Researcher: The target is a putative phosphoesterase or phosphohydrolase from Mesotoga, possibly one domain of it, and the design is a 68-residue minibinder.

Target sequence: MKVFFISDTHFDHKNIIAYTSRPFPDVETMNQKLIDRWNETVAEGDLVYFLGDFCMRPKQNARRFRRLLNGSIILIKGNHDGKAAIYLEAGFLEVHKRLVIEHPERNDVKILLTHRAQPNPGADIALNIHGHIHDSALSGENYTGRYFNVSVENIGYRPVELRRLLELAGI

Starting binder: RVRVYVARRDGKVWLVYSDGDDDQIYTRDEDEVPYYVADYEDEGIEVIYDPNYLDDPDDLDDLDDTDQ

Predicted starting complex, target first:
């Protein structure tokens, strides 16, 4: 079982393409490319932590897109995703507001999962994996931790595997 | 029958998607709002700018809130 991270797919959100300058000609192409890249990367027995902003109109679309994606999906949501029940009924394994996980080989290394980067994640948090900011950078003195942005714009529009992510983050 | 209301409350912008059964309430960053509204309008969904739509103190009590 491999573990992956991704956020901010914005499935079926036509105008996200213009907002974040995504390299797709239309929403149908974007949806299909995101699905294809996910399924090329993630096997059915794998786990994905999805860090928020899954789709436009989740009541209508969460099940539609969930059923097309490999693996088990745990959603870390913000206020922007709507009600947790929509995702559980759509076939997401779990829904959380935030979650702390441990490094698979080093139980002294704690990793915080949130939709938005937390300014002060805590002295025991080695890394805050987050989304929301797309291809922007965190700025200002208020961000005191170590961060990794998994918005699709920052990770090549495909899920990133945990071991690779930790290498890139210097952990 | 589906409508979207754009409201302002507590210094935030709220999008309220109303489908006749219940409301789905979202807060959006102000610069994101036009890019959501454009999608609703493209689908023929009426968007109503009503800054006071959520003025009832209880309107936000049922949100699935997060500490982000």
């Amino acid at each position: 079982m491999k573990v992956f991270f991704i956020s901010d797919t914005h499935f079926d959100h036509k105008n996200i393409i213009a907002y974040t300058s995504r390299p797709f000609p239309d929403v149908e192409t974007m949806n299909q490319k995101l699905i294809d890249r996910w399924n090329e990367t993630v096997a059915e027995g794998d786990l994905v932590y999805f860090l928020g902003d899954f789709c436009m109109r989740p009541k209508q679309n969460a099940r539609r897109f969930r059923r097309l994606l490999n693996g088990s999906i745990i959603l870390i949501k913000g206020n922007h995703d709507g009600k947790a029940a929509i995702y559980l009924e759509a076939g997401f394994l779990e829904v959380h507001k935030r979650l702390v996980i441990e490094h698979p080989e080093r139980n002294d290394v704690k990793i915080l999962l949130t939709h938005r980067a937390q300014p002060n994640p805590g002295a025991d948090i080695a890394l805050n994996i987050h989304g929301h900011i797309h291809d922007s950078a965190l700025s200002g003195e208020n961000y005191t931790g170590r961060y990794f942005n998994v918005s699709v714009e920052n990770i090549g529009y495909r899920p990133v595997e945990l071991r690779r992510l930790l290498e890139l983050a210097g952990i | 029958r589906v409508r979207v209301y754009v409201a302002r409350r507590d210094g935030k912008v709220w999008l309220v998607y109303s489908d006749g059964d219940d409301d789905q309430i979202y807060t959006r960053d102000e610069d994101e709002v036009p890019y959501y509204v454009a999608d609703y309008e493209d689908e023929g969904i009426e968007v109503i700018y009503d800054p006071n739509y959520l003025d009832d103190p209880d309107d936000l009590d049922d949100l699935d809130d997060t500490d982000q």

Where does the binder sit?

Modeller: Every structure and binding effect here is computed, by evaluating modelled interfaces, and none is measured. The binder's first helix lies against target H13, K14, N15, Y19 and M56, while its third strand follows the target loop from N79 to G82. Around them, acidic binder residues pair with the target's K14, R57, K59 and R116.

Researcher: With the starting design as the incumbent, does Q to Y at position 68 leave binding intact?

Modeller: No, it greatly impairs predicted binding. The glutamine ends the binder's tail and only grazes target Q118. With tyrosine there is no reliable placement for the binder, which so faint a contact doesn't explain.

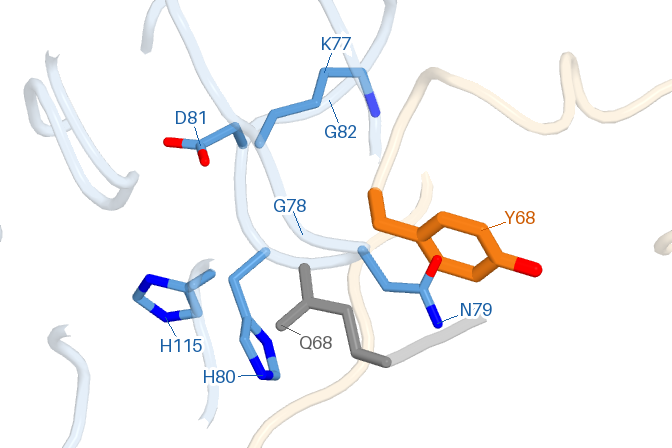
Q to Y at position 68, overlaid on the earlier pose, with the old side chain gray, the new one orange and target residues, including K77, N79 and H80, blue. Here and below, any dashes link polar atoms that lie close in one sampled model; the text follows the consensus of the predictions, so the two can differ.

Researcher: Does the binder bind the target better with D to W at position 23?

Modeller: No, it is predicted to bind far worse. The aspartate, on the third strand, just brushes target K83, and the variant's binding mode is uncertain. Losing an acid near a lysine or adding a bulky ring may matter, but the contacts don't settle it.

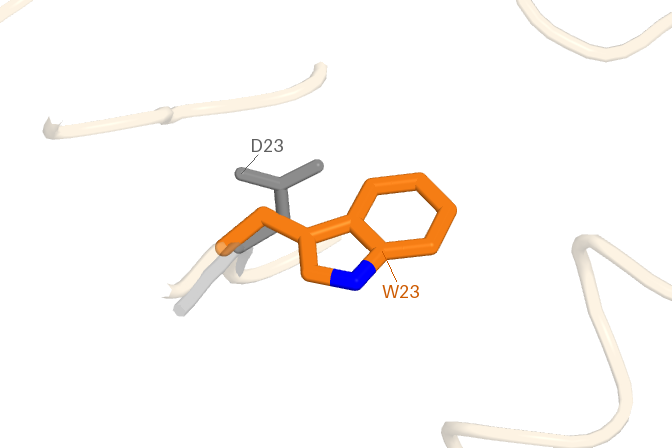
D to W at position 23, overlaid on the earlier pose, with no target residue near enough to draw.

Researcher: Is Y to L at position 17 an upgrade over the incumbent?

Modeller: No, it's a large predicted downgrade. The tyrosine, on the second strand, rests against target R57, whereas the leucine variant has no dependable pose. Leucine is shorter and lacks both the ring and the polar tip that can suit an arginine.

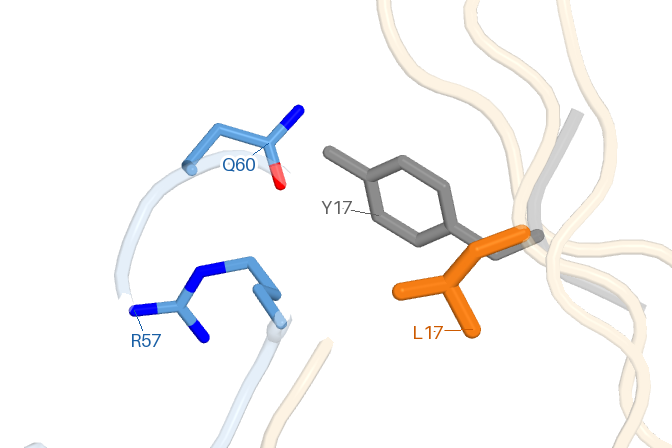
Y to L at position 17, with target R57 and Q60.

Researcher: How would you characterise the impact of Y to N at position 17 on the bound state?

Modeller: The modelled bound state is strongly destabilised, and no clear arrangement replaces the one with tyrosine against target R57. Polarity alone seems insufficient here, perhaps because asparagine is too short.

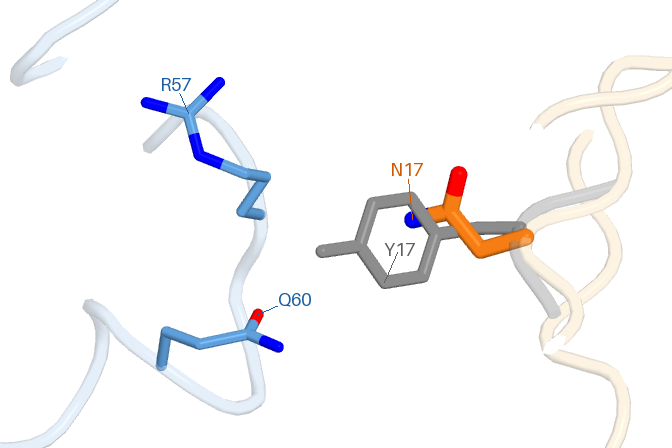
Y to N at position 17, overlaid on the earlier pose, with target R57 and Q60.

Researcher: Does T to E at position 27 leave binding intact?

Modeller: Yes, and it greatly improves predicted binding. The threonine, on the third strand, touches target N79 and hydrogen-bonds through its backbone to H80. Glutamate touches both, forms hydrogen bonds with N79, including one between backbones, and adds a salt bridge to target R116. Its length and charge probably anchor the strand. Elsewhere, binder W14 meets target N79, binder D62 meets K83, and binder Y36 hydrogen-bonds to H10. This variant becomes the incumbent.

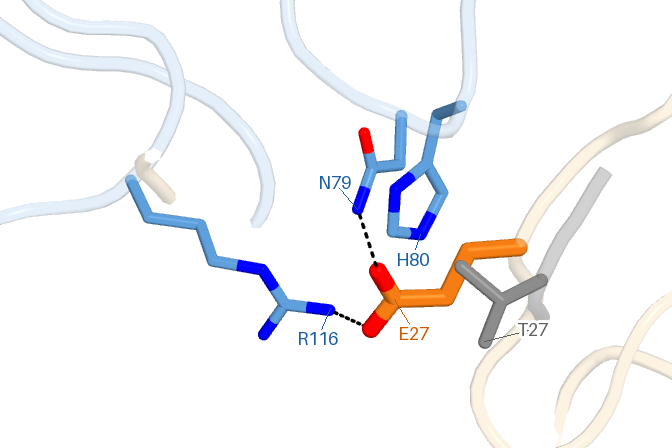
T to E at position 27, with target N79, H80 and R116.

Researcher: Is binding better with Y to E at position 36?

Modeller: No, it is predicted to be about the same. This helix tyrosine hydrogen-bonds to target H10 and lies against H13 and M56, and glutamate keeps only the M56 contact. Other contacts shift both ways, and gains such as binder Y40 meeting target R57 may offset the losses. The tyrosine stays.

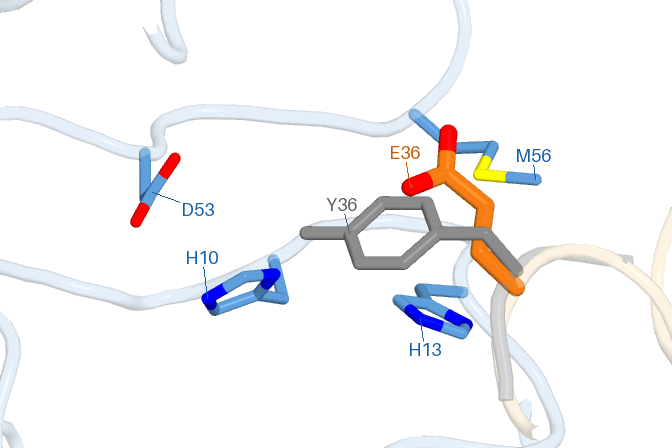
Y to E at position 36, with target H10, H13, D53 and M56.

Researcher: Is Y to K at position 35 an upgrade?

Modeller: No, it's a steep downgrade in computed binding. The tyrosine extends from the helix across target N15, A18 and Y19, while its backbone hydrogen-bonds to H13. With lysine, the binder can't be placed with confidence. A flexible, charged side chain probably suits this partly hydrophobic patch poorly.

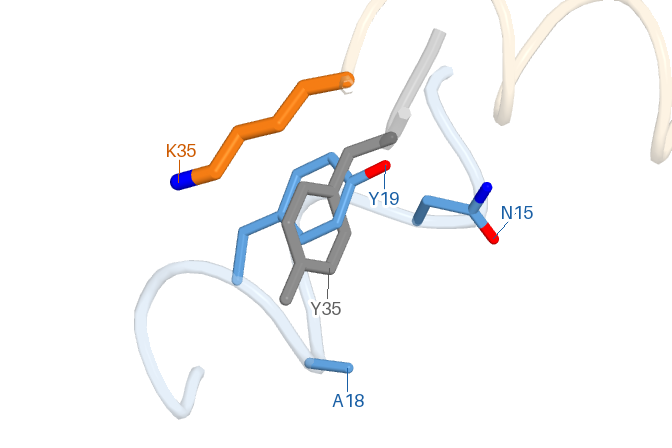
Y to K at position 35, with target N15, A18 and Y19.

Researcher: What does D to K at position 67 do to the bound state?

Modeller: Its predicted stability is essentially unaltered. The aspartate in the tail touches target K97, while lysine makes no lasting contact. Binder D65 and T66 pick up target K83 and V95 respectively, so the tail seems able to adjust to the reversed charge. The mutation isn't kept.

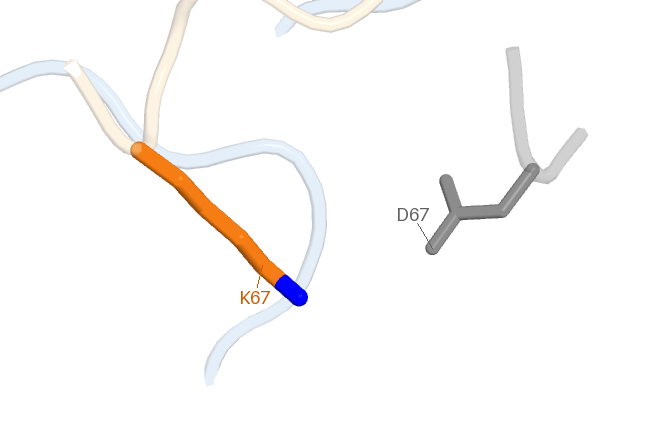
D to K at position 67, with the old binder overlaid on the new pose and no target residue near enough to draw.

Researcher: Does R to Y at position 28 leave binding intact?

Modeller: No, predicted binding is badly impaired. In the incumbent, this third-strand arginine forms a salt bridge with target D53, touches H80 and hydrogen-bonds to its backbone. Tyrosine merely leans on H80. Binder E27 also loses its backbone pairing with target N79, suggesting that the ring disturbs the strand's fit.

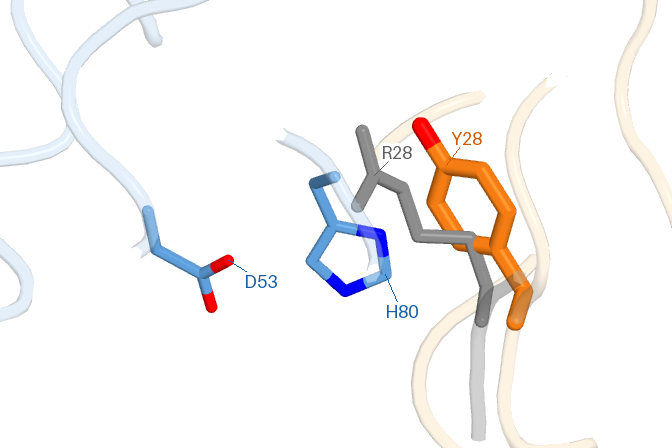
R to Y at position 28, with target D53 and H80.

Researcher: Does the binder bind better with Y to E at position 17?

Modeller: Yes, it is predicted to bind better. Glutamate lies against target R57 as tyrosine does, and binder Y40 and I45 now join it there, although binder E27 stops touching target H80. No salt bridge appears at position 17, but a long acidic side chain plausibly suits the arginine in a way leucine and asparagine don't. The incumbent now carries E17 and E27.

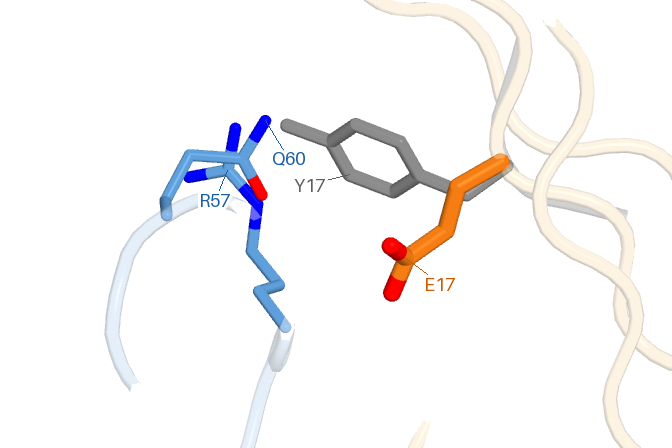
Y to E at position 17, with target R57 and Q60.

Researcher: Is Y to I at position 35 an upgrade over that incumbent?

Modeller: No, the prediction is a sideways move. Isoleucine keeps the backbone hydrogen bond to target H13 and the contact with Y19, giving up N15 and A18 to rest on H13. The binder's third strand also trades hydrogen bonds with target N79 for others with G82 and K83. Set beside lysine, this suggests that hydrophobic contact matters more than the ring itself. The incumbent keeps tyrosine.

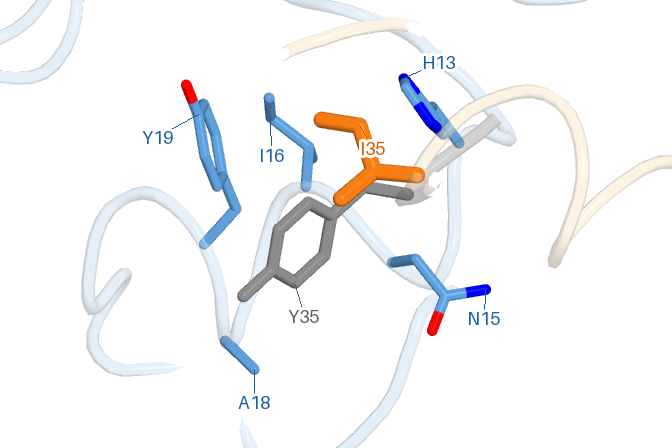
Y to I at position 35, with target H13, N15, A18 and Y19.

Researcher: How does E to D at position 32 affect the bound state?

Modeller: The modelled bound state is severely destabilised. This helix glutamate touches target Y19 and hydrogen-bonds to H80, linking the two sides of the site. Aspartate leaves the binder's position unresolved. It has the same charge and is one carbon shorter, so reach is the likely issue.

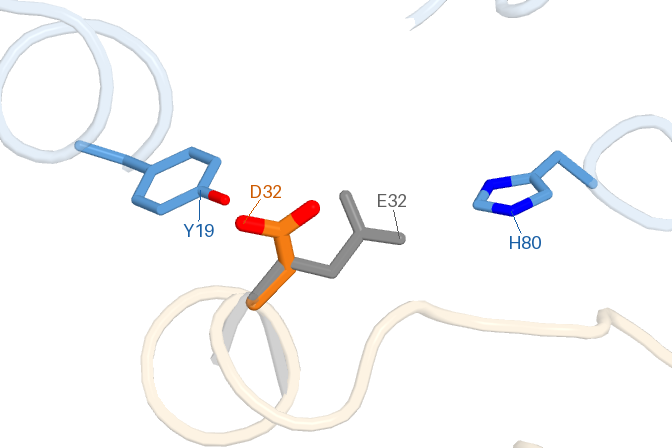
E to D at position 32, overlaid on the earlier pose, with target Y19 and H80.

Researcher: Does R to L at position 28 leave binding intact?

Modeller: Yes, and predicted binding improves. Leucine gives up arginine's salt bridge with target D53 and its hydrogen bonds to H80, which it only skims. Meanwhile binder Y26 and Y36 settle against H80 and binder Q24 hydrogen-bonds to the backbone of target K83, though Y26 leaves target P58 and G82. Tyrosine at 28 loses the same salt bridge, so the difference may be that the smaller leucine lets its neighbours close around H80. L28 joins E17 and E27 in the incumbent.

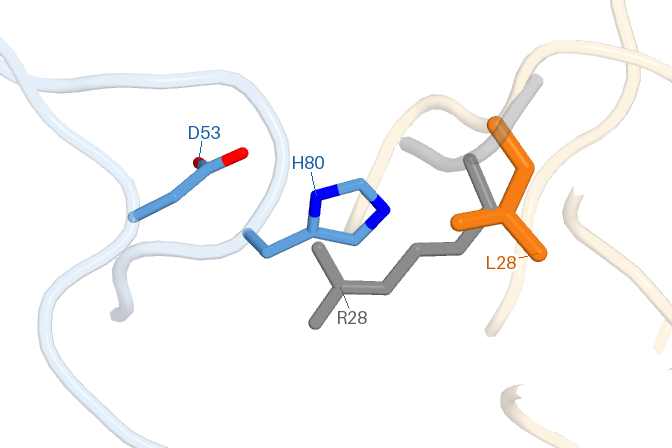
R to L at position 28, with target D53 and H80.

Researcher: Is binding better with E to I at position 27?

Modeller: No, it is predicted to be worse. Isoleucine preserves the backbone pairing with target N79 but can't form the salt bridge to R116. More distant salt bridges, from binder D22 to target K59 and binder D65 to target K77, also go. With threonine trailing glutamate too, the charge probably matters. E27 stays.

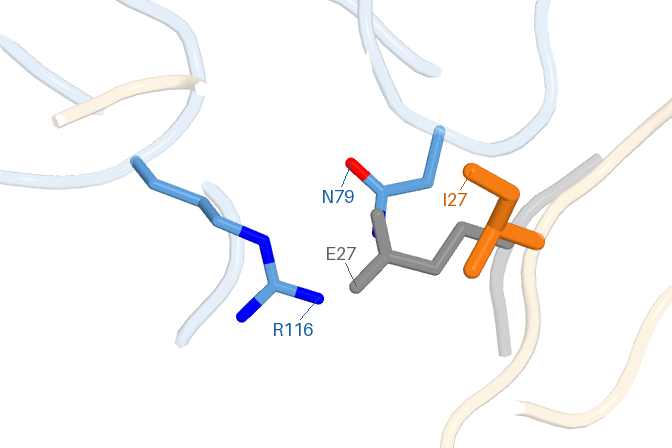
E to I at position 27, with target N79 and R116.

Researcher: Is D to M at position 31 an upgrade?

Modeller: No, it's a sideways move in computed binding. The helix aspartate touches and hydrogen-bonds to target Y19, which methionine hardly reaches. That bond appears dispensable, perhaps because binder E32 and Y35 also contact Y19. The incumbent is unchanged.

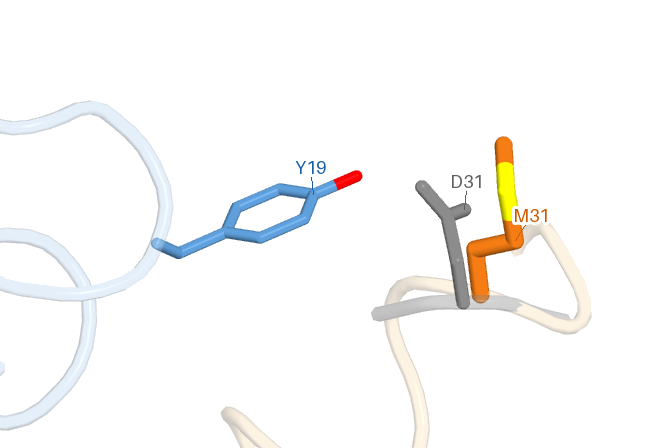
D to M at position 31, with target Y19.

Researcher: How would you characterise the impact of E to G at position 17?

Modeller: The bound state is predicted to be greatly destabilised. Glycine removes the side chain that lies against target R57, and no trustworthy pose remains. Its flexibility may also loosen the strand. E17 stays.

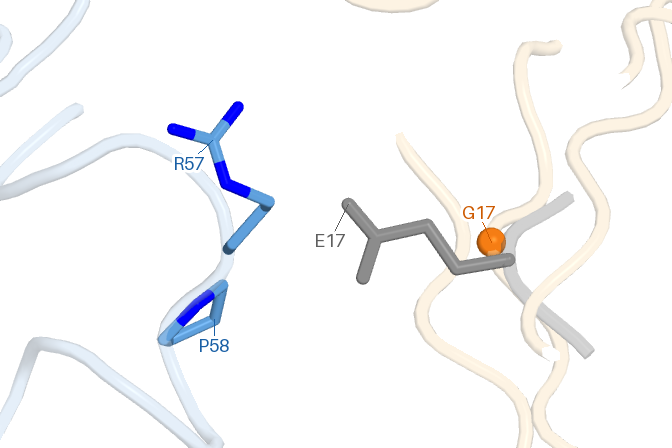
E to G at position 17, with target R57 and P58.

Researcher: Does D to N at position 19 leave binding intact?

Modeller: No, it sharply impairs predicted binding. This loop aspartate forms a salt bridge with target K59, and with asparagine it is unclear how the binder sits. The two side chains are nearly the same size, which points to the lost charge. D19 stays.

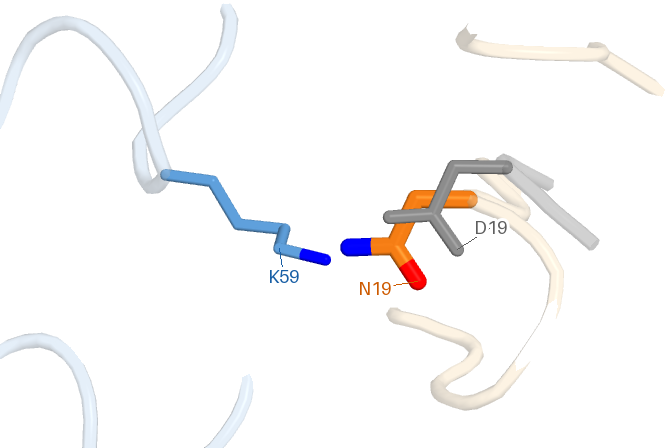
D to N at position 19, overlaid on the earlier pose, with target K59.

Researcher: Which design ranks best overall?

Modeller: The one combining Y to E at position 17, T to E at position 27 and R to L at position 28. It is predicted to bind far better than the start, and its interface is modelled with confidence.

Its sequence: RVRVYVARRDGKVWLVESDGDDDQIYELDEDEVPYYVADYEDEGIEVIYDPNYLDDPDDLDDLDDTDQ

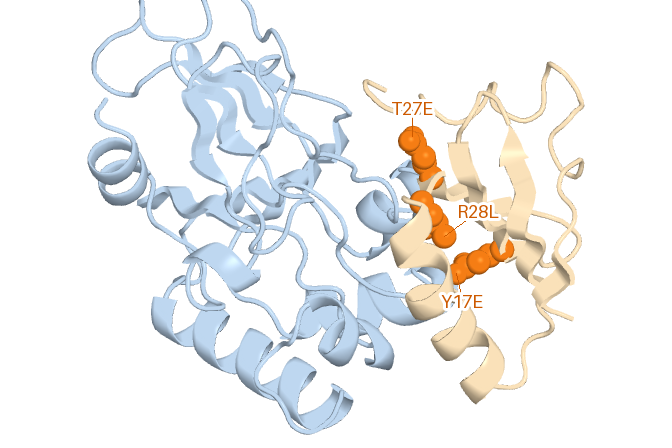
The whole final complex, with the target pale blue, the binder pale orange and the side chains that differ from the start as orange spheres.

Researcher: What does this target want from a binder?

Modeller: The predictions favor acidic side chains facing the target's basic ones, most clearly binder E27 at target R116, binder D19 at K59 and binder E17 beside R57. On the binder's helix, they favor glutamate's reach at 32 and a side chain with hydrophobic surface at 35, tyrosine or isoleucine, against target Y19. At binder position 28, beside target H80, they prefer leucine to arginine despite the lost salt bridge. Binder D39 is closely engaged with target K14 and N15, though no variant tests it, while positions 31, 36 and 67 each tolerate the one substitution tried.

The predictions disfavor removing the binder's charge at 19 or 27, shortening the acid at 32, and placing lysine at 35, tyrosine at 28, or leucine, asparagine or glycine at 17. They also warn against tryptophan at 23 and tyrosine at 68, so a position with little target contact is not necessarily free to change.